Mutating a nanobody against the acyl-CoA thioester hydrolase YbgC

The target was YbgC from Aeromonadales: MSFTINARVYYEDTDAGGIVYHANYLKFTERARTDWLRQLDISQDKMLKEGVGFVISRINARFIKSARLDDMLTISCIPVRVRRVGISFFQQIFNDSGELLFEMECDIAYLDLKKGLPMRMDGPAMDFALSQVPADISDMRVK

The starting nanobody, numbered sequentially along its chain, was: DVQLVESGGGLVQPGGSLRLSCAASESIFSFNAMAWYRQGPGEQRELVAVINSQGNTMYADSVKGRFTISRDNAKNMVYLLMSNLRPEDTAVYYCNRLDGDPWGQGTQVTVSS

The predicted pose of the binder on its target:
């Protein structure tokens, strides 16, 4: 079972046709990653005040089917690679009918924001994160 | 204002079972991963098991297959079912979040014939 959050599509998320604008899928997946980190007591607000944080280094996204106004979305967040200096996620968005709408792979890096250099993160949160890496995600991908 | 109260410890024979309980005073644990730790005599506190709010778990190798962590989000409870207990499992058991501070008093588990 993967970590998920829910989001309802509001008018602000859509274009004139009532369809979610492409860039807004990335906002939904960002919320899922933020909550995935927060539940492990990794507070991005606290990190930022200390001059450190996660930054995106890579996104590979596929747009499969449109989300519409008032859809209830389920957004998944699966760590697929965990290193001391960063995490790679696989994320999918489903509507309330269970249809896959969007999927992406995302690499985030843990950095000293002043120096722009990678930093190491370890401890129980990273141990748990590593334990959650699935052996194989090929059955989840769209073909 | 979070309180964590561990209970259910006791004296058991090797091979026995115990079920530990942890009560939280707030619903904060419904959003956070919760963990059991243990500390044996003269040892450092070590992580035993973790469960996140959605039921994903991790176990230390020393307890895998013998211990089961669970949670009841409606009651703000975390449990540790310990089976096939060994003398090496003797410790004070604590529950907390992964970035835990402060700690409760814990509950003593003693495995002895």
């Amino acid at each position: 079972m993967s970590f998920t959050i829910n989001a309802r599509v509001y008018y602000e998320d859509t274009d004139a046709g009532g369809i979610v604008y492409h860039a807004n899928y990335l906002k939904f997946t960002e919320r899922a990653r933020t909550d995935w980190l927060r539940q492990l007591d990794i507070s991005q607000d606290k990190m930022l005040k200390e001059g450190v944080g996660f930054v995106i280094s890579r996104i590979n996204a596929r747009f499969i089917k449109s989300a519409r106004l008032d859809d209830m979305l389920t957004i998944s967040c699966i760590p697929v690679r965990v290193r001391r200096v960063g995490i790679s996620f696989f994320q999918q968005i489903f509507n309330d009918s269970g249809e896959l709408l969007f999927e992406m792979e995302c690499d985030i890096a843990y950095l000293d924001l002043k120096k722009g250099l990678p930093m190491r993160m370890d401890g129980p949160a990273m141990d748990f994160a590593l334990s959650q890496v699935p052996a194989d995600i090929s059955d989840m991908r769209v073909k | 204002d979070v309180q964590l109260v561990e209970s259910g410890g006791g004296l058991v024979q090797p091979g026995g079972s115990l079920r530990l309980s942890c009560a939280a005073s707030e619903s904060i644990f419904s959003f956070n991963a919760m963990a059991w730790y243990r500390q044996g005599p003269g040892e450092q506190r070590e992580l035993v098991a973790v469960i996140n709010s959605q039921g994903n778990t991790m176990y230390a190798d020393s307890v895998k297959g013998r211990f089961t962590i669970s949670r009841d989000n409606a009651k703000n409870m975390v449990y540790l079912l310990m089976s096939n207990l060994r003398p090496e499992d003797t410790a004070v058991y604590y529950c907390n979040r992964l970035d835990g501070d402060p700690w409760g008093q814990g509950t003593q588990v003693t495995v002895s014939s």

All structures and binding outcomes here are computational estimates, and none was measured in an experiment.

1. N52R replaced the nanobody's Asn52, a CDR2 residue that rested against Phe128 on a target helix. Predicted binding was far weaker than for the starting design, which remained the parent. The variant could not be placed on the target with confidence, so its contacts were unknown. Arginine is long and charged, and it probably found too little room beside the aromatic ring.

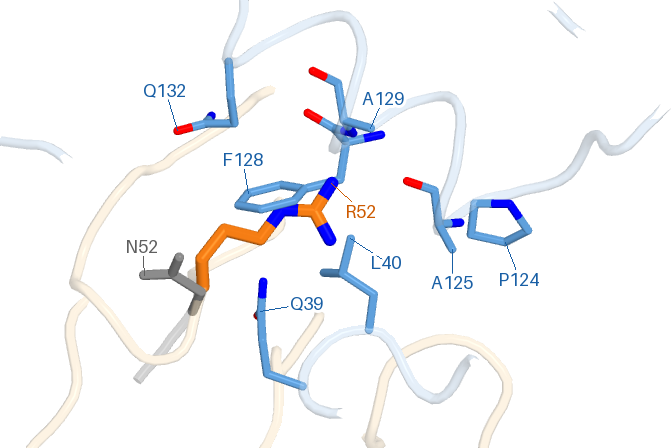
N52R overlaid on the parent's pose near target Gln39, Leu40 and Phe128, with the old side chain gray, the new one orange and target residues blue. Throughout, dashed lines are the polar contacts of just the one model drawn; the discussion ignores those that don't recur across predictions.

2. N32I/Q54N altered Asn32 in CDR1, which hydrogen-bonded to target Asp41, and Gln54 in CDR2, which touched target Phe3 and bonded to the backbone of Thr4. The pair ranked far worse than the parent. Asn54 kept both of the glutamine's contacts, whereas Ile32 leaned on target Arg38 and gave up the bond to Asp41. The nanobody's Leu98 also lost its backbone hydrogen bond to Asp41. A looser hold on that aspartate was a plausible cause, although neither mutation was tested alone.

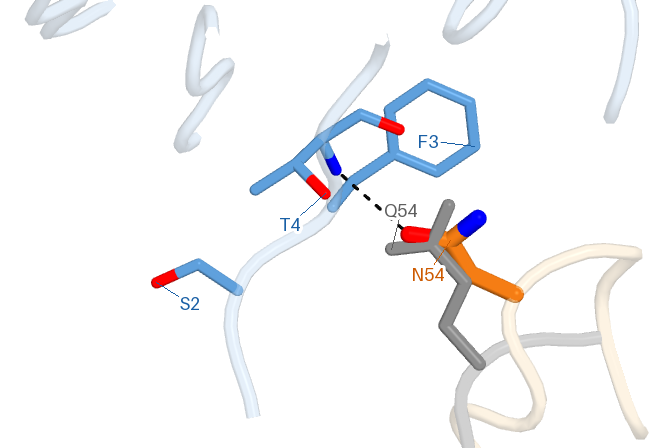
Q54N beside target Ser2, Phe3 and Thr4.

3. M58T/R97W changed Met58 in CDR2, which lay across target Asp127, Phe128 and Ser131, and Arg97 in CDR3, which sat against target Asp41. The calculation strongly disfavored this variant and gave no reliable pose. Threonine may have been too short to cover the helix surface, and tryptophan put a bulky neutral ring where a positive charge had faced an acid. Either could have been responsible.

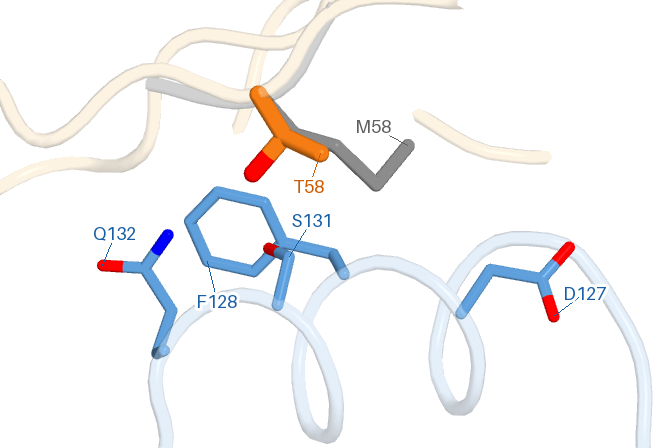
M58T on the parent's pose, with target Asp127, Phe128 and Ser131.

4. F31W/M58P enlarged Phe31 in CDR1, which only grazed target Gln39, and put proline in place of the methionine covering target Asp127, Phe128 and Ser131. It scored far below the parent, and its placement was uncertain. Proline lacks methionine's reach and restricts the backbone, which could have distorted this end of CDR2. A contribution from the larger ring at position 31 could not be excluded.

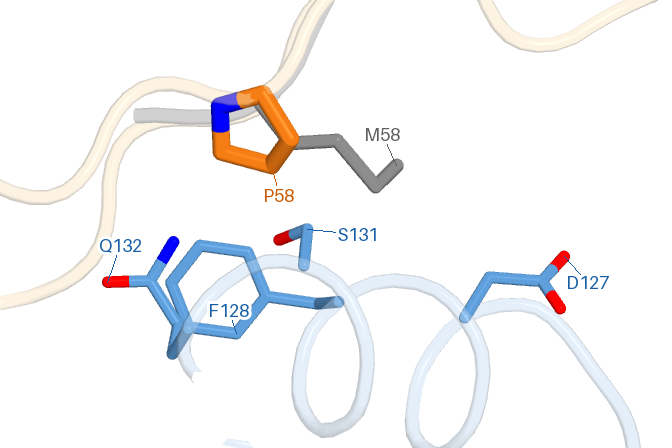
M58P superimposed on the parent's pose beside target Asp127, Phe128 and Ser131.

5. N52L/M58K swapped two nanobody residues that both touched target Phe128, with Met58 also reaching Asp127 and Ser131. The combination was predicted to weaken binding greatly, and no dependable complex emerged. Leucine removed a polar amide at one position while lysine added a charge at the other, so the fit around the target's ring may have suffered from either side.

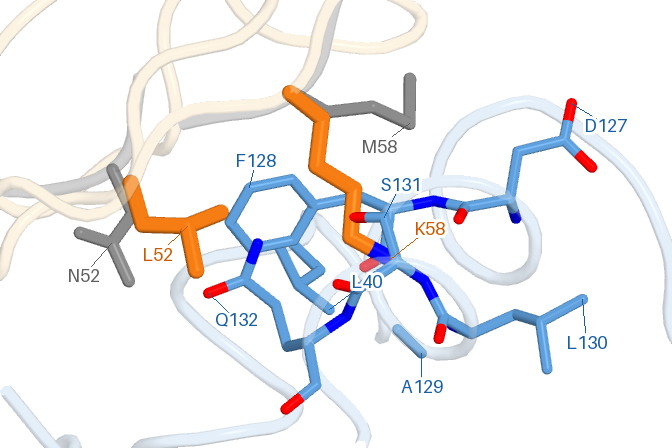
N52L/M58K laid onto the parent's pose around target Leu40, Asp127, Phe128 and Ser131.

6. V50I added one carbon to Val50, another CDR2 residue in contact with target Phe128. The variant ranked about level with the parent and was not carried forward. Ile50 touched the same ring and gained no new partner, which suggested that the site had room for a slightly larger aliphatic side chain but little use for it.

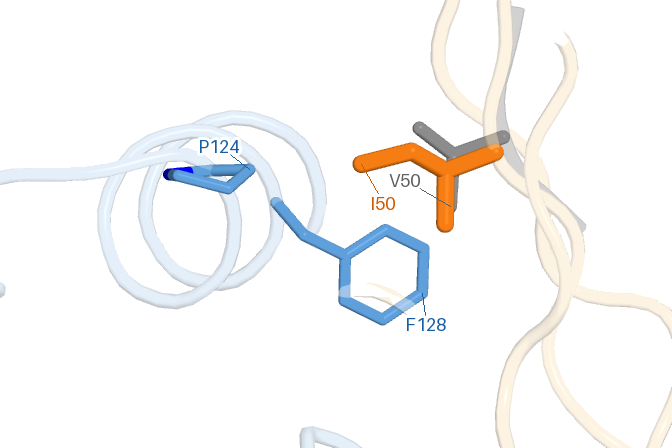
V50I next to target Pro124 and Phe128.

7. N32K put a lysine at the CDR1 position whose asparagine hydrogen-bonded to target Asp41. Predicted binding became much weaker, with no trustworthy pose to inspect. A positive charge near an aspartate looks attractive on paper, but a salt bridge needs suitable geometry. The lysine may have reached past Asp41 or been repelled by the target's nearby Arg38.

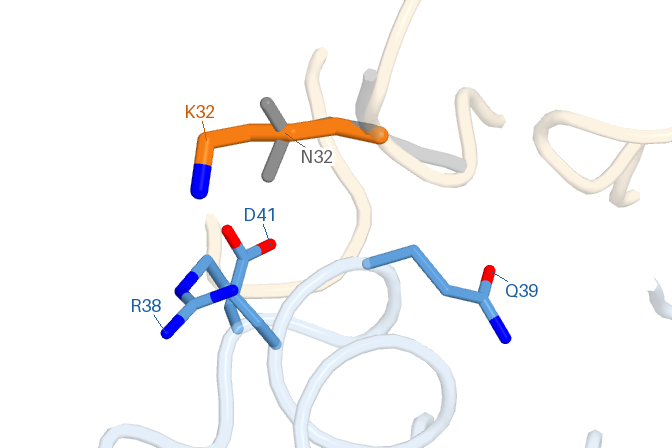
N32K set on the parent's pose near target Arg38, Gln39 and Asp41.

8. N56W/D99Y introduced two aromatic residues. In the parent, Asn56 of CDR2 hydrogen-bonded to the backbone of target Met1, while Asp99 of CDR3 touched target Asp41 and bonded to it through its own backbone. The variant ranked far worse and could not be docked convincingly. Both mutations replaced a small polar group with a large ring, so crowding was possible at either site.

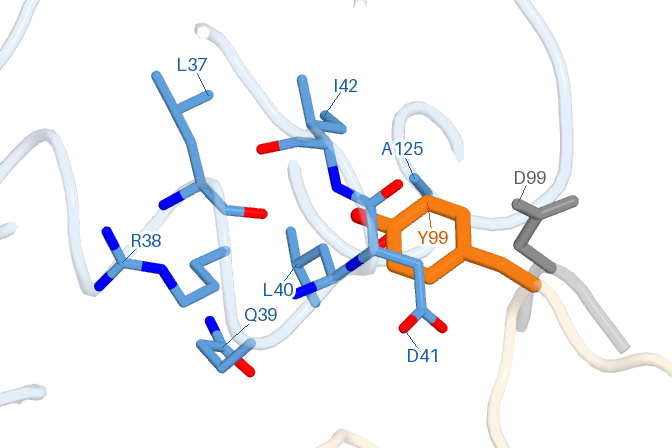
D99Y overlaid on the parent's pose among target Leu40, Asp41, Ile42 and Ala125.

9. N56F changed only the nanobody asparagine that bonded to the backbone of target Met1. This single mutation scored far below the parent and left the binding mode unresolved. A phenylalanine side chain cannot replace that hydrogen bond, and it needs more space. The result suggested that the tryptophan at this position could have been enough to harm variant 8.

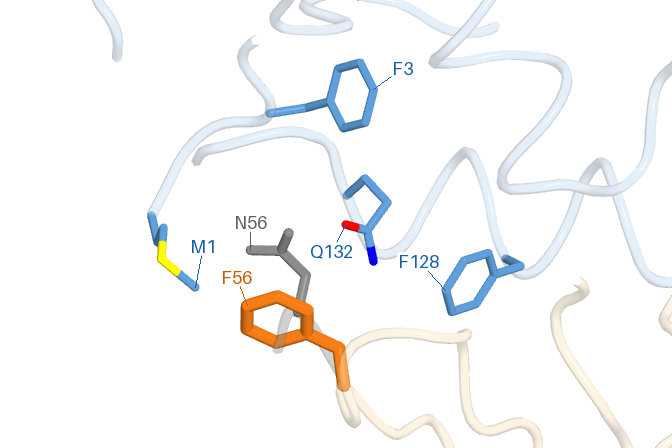
N56F with target Met1, Phe3, Phe128 and Gln132.

10. N32Y exchanged the CDR1 asparagine, hydrogen-bonded to target Asp41, for tyrosine. Predicted binding was stronger, and this variant became the parent. Tyr32 lacked the original hydrogen bond but lay against target Arg38, Gln39 and Asp41. Elsewhere, the nanobody's Gln54 gained a hydrogen bond to the backbone of target Phe3, and its Asp99 formed a salt bridge with target Lys46. The broad ring probably covered the end of the helix and the adjoining loop in a way that isoleucine and lysine could not, perhaps settling the rest of the interface as well.

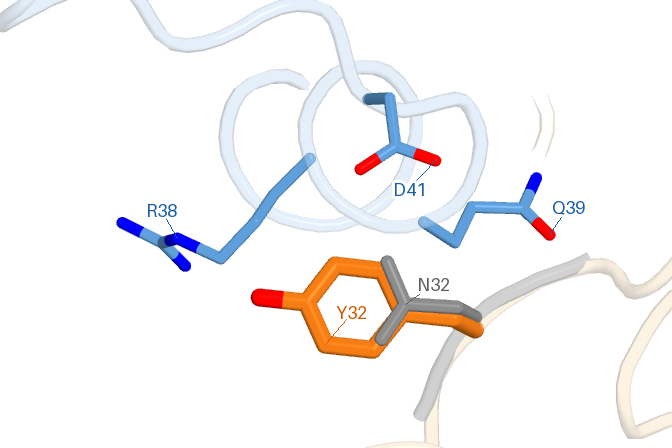
N32Y alongside target Arg38, Gln39 and Asp41.

11. M58K, now alone and on the Tyr32 parent, replaced the methionine spanning target Asp127, Phe128 and Ser131. It was heavily disfavored by the calculation, and no credible pose was found. Lysine is long and flexible like methionine, but the chance of pairing with Asp127 evidently did not compensate for the change. Together with the threonine and proline variants, this pointed to a need for both reach and nonpolar character at position 58.

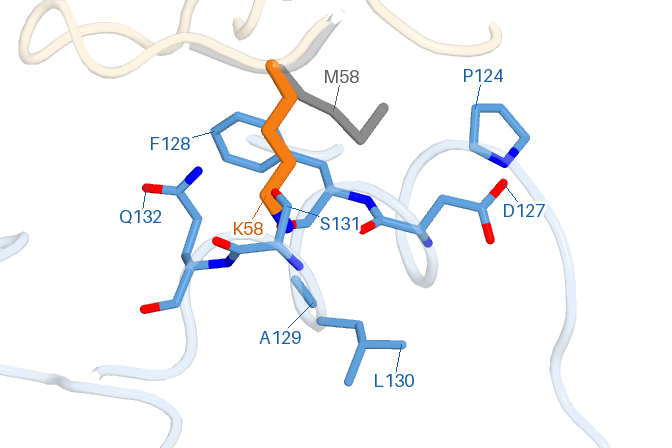
M58K placed on the parent's pose by target Asp127, Phe128 and Ser131.

12. Q54F/T57V changed two CDR2 residues. Gln54 touched target Phe3 and hydrogen-bonded to its backbone, while Thr57 used its own backbone to bond to target Gln132. The variant ranked better, so both mutations joined N32Y in the parent. Phe54 spread over target Met1, Ser2, Phe3 and Thr4, Val57 retained the backbone bond, and the nanobody's Asn52 gained a hydrogen bond to target Gln39. Wider coverage of the target's N-terminus was a likely explanation, but the phenylalanine's share could not be separated from the valine's.

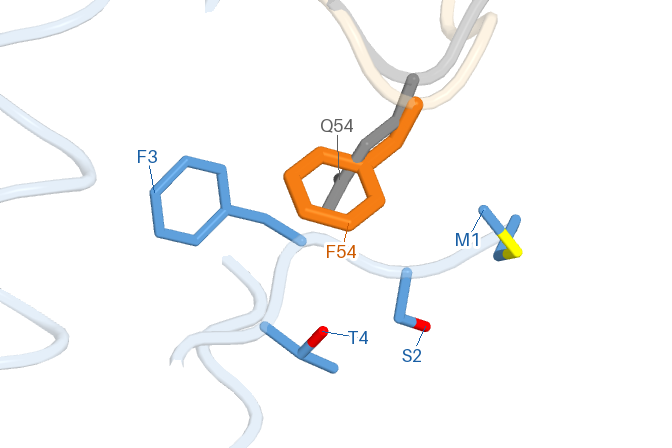
Q54F beside target Met1, Ser2, Phe3 and Thr4.

13. D99Q removed the charge from Asp99 in CDR3, which formed a salt bridge with target Lys46, touched target Asp41 and made a backbone hydrogen bond to it. Predicted binding was essentially unchanged, and the parent kept its aspartate. Gln99 preserved both interactions with Asp41 without the salt bridge. That ion pair may have been worth little, as is common on exposed surfaces, or its loss may have been offset by removing a negative charge near Asp41.

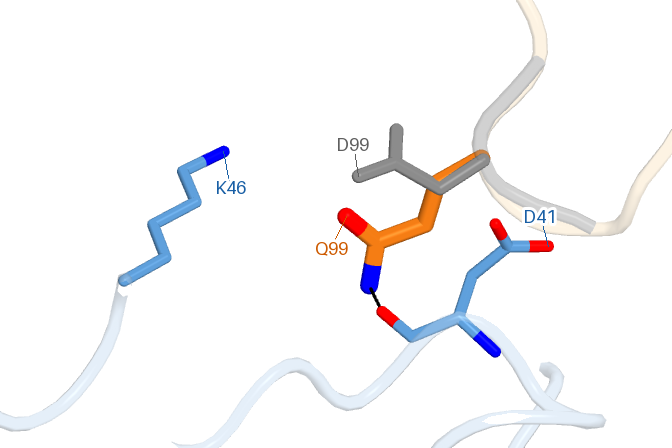
D99Q with target Asp41 and Lys46.

14. N56Y placed tyrosine where the nanobody's Asn56 still bonded to the backbone of target Met1. The mutation was predicted to weaken binding sharply, and the complex could not be modelled reliably. Tyrosine's hydroxyl can form hydrogen bonds, but it sits much farther from the main chain than asparagine's amide. As with phenylalanine and tryptophan, the ring was probably too large for a site suited to a short polar group.

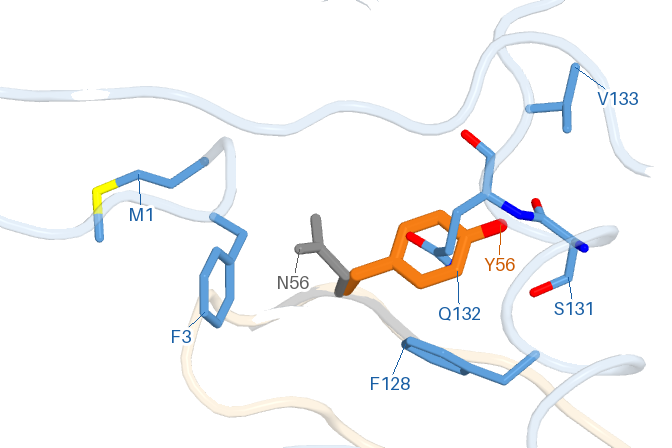
N56Y superimposed on the parent's pose near target Met1, Phe3, Phe128 and Gln132.

15. Y32Q/L98K replaced Tyr32, which covered target Arg38, Gln39 and Asp41, and Leu98 in CDR3, which nestled against target Leu40, Pro124 and Ala125 while its backbone bonded to Asp41. This variant scored far below the parent and had no well-defined pose. Lysine would have brought a charge into a nonpolar patch, and glutamine offered less flat surface than tyrosine. Both were plausible costs, and the double mutation did not distinguish them.

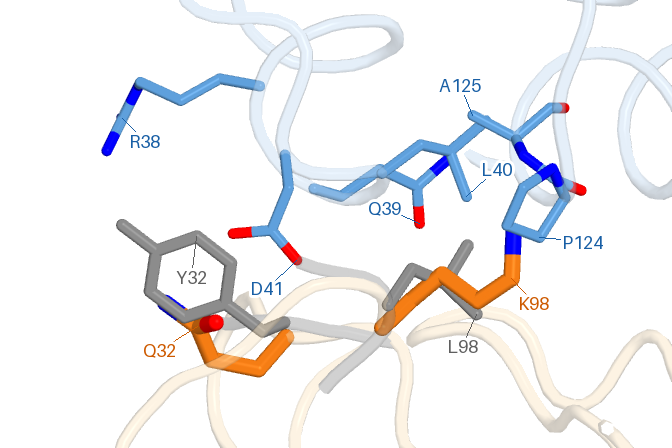
Y32Q/L98K on the parent's pose, with target Arg38, Gln39, Leu40, Asp41, Pro124 and Ala125.

16. N52H substituted histidine for the nanobody's Asn52, which by then hydrogen-bonded to target Gln39 as well as touching Phe128. It ranked far worse than the parent, and its position on the target was uncertain. Histidine can donate and accept hydrogen bonds, so polarity alone seemed insufficient. Arginine, leucine and histidine are all bulkier than asparagine, and their results were consistent with a tight space that suited a small amide.

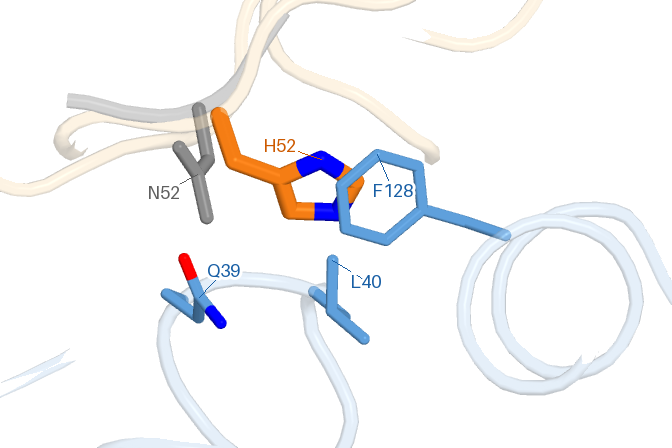
N52H laid onto the parent's pose beside target Gln39, Leu40 and Phe128.

17. A33S/F54Q added a hydroxyl to Ala33 in CDR1, whose backbone bonded to that of target Gln39, and restored glutamine in place of the Phe54 that covered target Met1 through Thr4. Predicted binding was much weaker. Ser33 kept the backbone bond and added hydrogen bonds to Gln39, but the nanobody's Asn52 lost its bond to that residue, and Gln54 touched only target Phe3. Reduced coverage of the N-terminus may have caused the drop, or serine may have competed with Asn52. In either case, the new hydrogen bonds did not make up the difference.

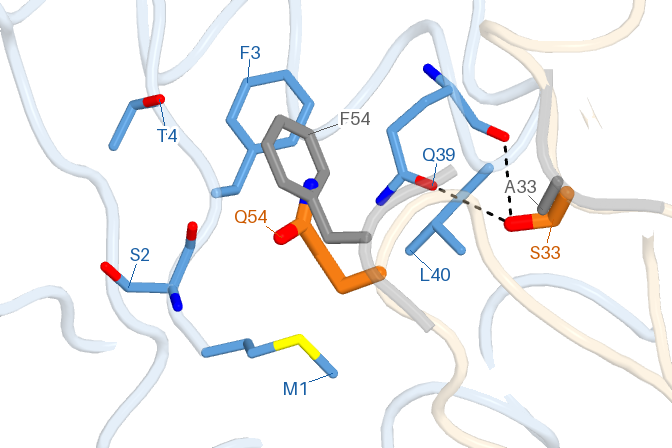
A33S/F54Q with target Met1 through Thr4, Gln39 and Leu40.

18. R97K exchanged one basic residue for another in CDR3, where Arg97 lay against target Asp41 and formed a salt bridge with it. The variant scored about the same as the parent and was not kept. Lys97 maintained both interactions, although the nanobody's Leu98 lost its backbone bond to Asp41 and its Asp99 came close to that like-charged residue. A positive charge seemed to matter more than which side chain supplied it.

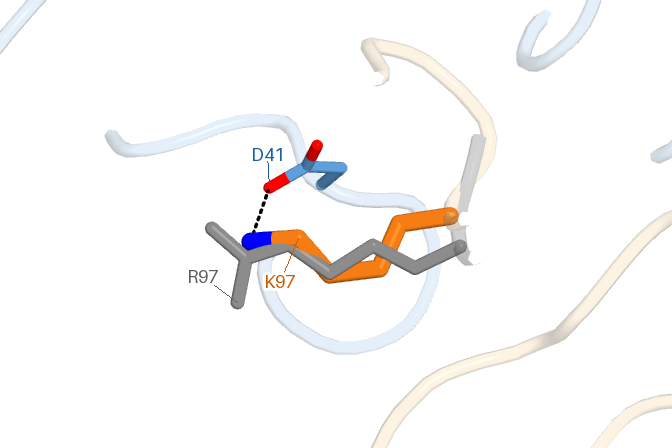
R97K next to target Asp41.

The best design overall was variant 12, which carried N32Y/Q54F/T57V. It ranked far better than the starting nanobody, and its interface was predicted with confidence.

Its sequence was: DVQLVESGGGLVQPGGSLRLSCAASESIFSFYAMAWYRQGPGEQRELVAVINSFGNVMYADSVKGRFTISRDNAKNMVYLLMSNLRPEDTAVYYCNRLDGDPWGQGTQVTVSS

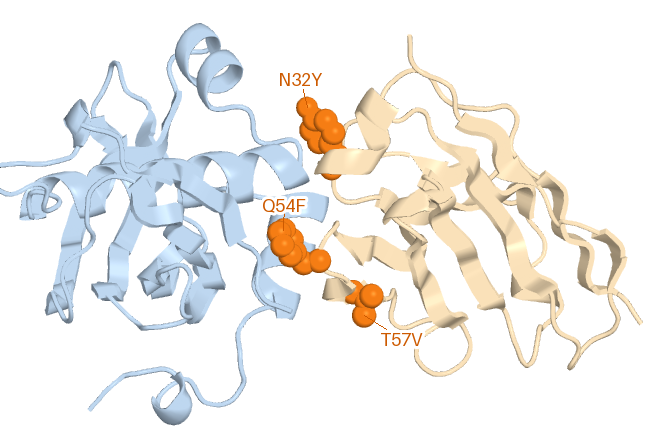
The whole final complex, with the target pale blue, the nanobody pale orange and the side chains that differ from the start as orange spheres.

For this target, the predictions favored a binder that held three areas. The first was the target's stretch from Arg38 to Asp41. The nanobody covered it with the aromatic rings of Phe31 and Tyr32, bonded to it through the backbones of Ala33, Leu98 and Asp99, and met Asp41 with a positive charge at position 97, where arginine and lysine served about equally. Tyrosine at position 32 was the only gain traced to a single mutation. Position 99 accepted aspartate or glutamine, while nonpolar Leu98 bridged target Leu40, Pro124 and Ala125.

The second area was the target helix around Phe128, where the calculation favored valine or isoleucine at nanobody position 50, a compact asparagine at 52 and a long, uncharged methionine at 58. The third was the target's N-terminus, where it favored a short hydrogen-bonding asparagine at nanobody position 56 and phenylalanine at 54, introduced together with valine at 57.

The clearest things to avoid, according to the predictions, were larger residues at nanobody position 52, aromatic rings at 56 and lysine at 32 or 58, even with a target aspartate nearby. Threonine or proline at 58, tryptophan at 97 and lysine at 98 were also suspect, though each was seen only alongside another mutation.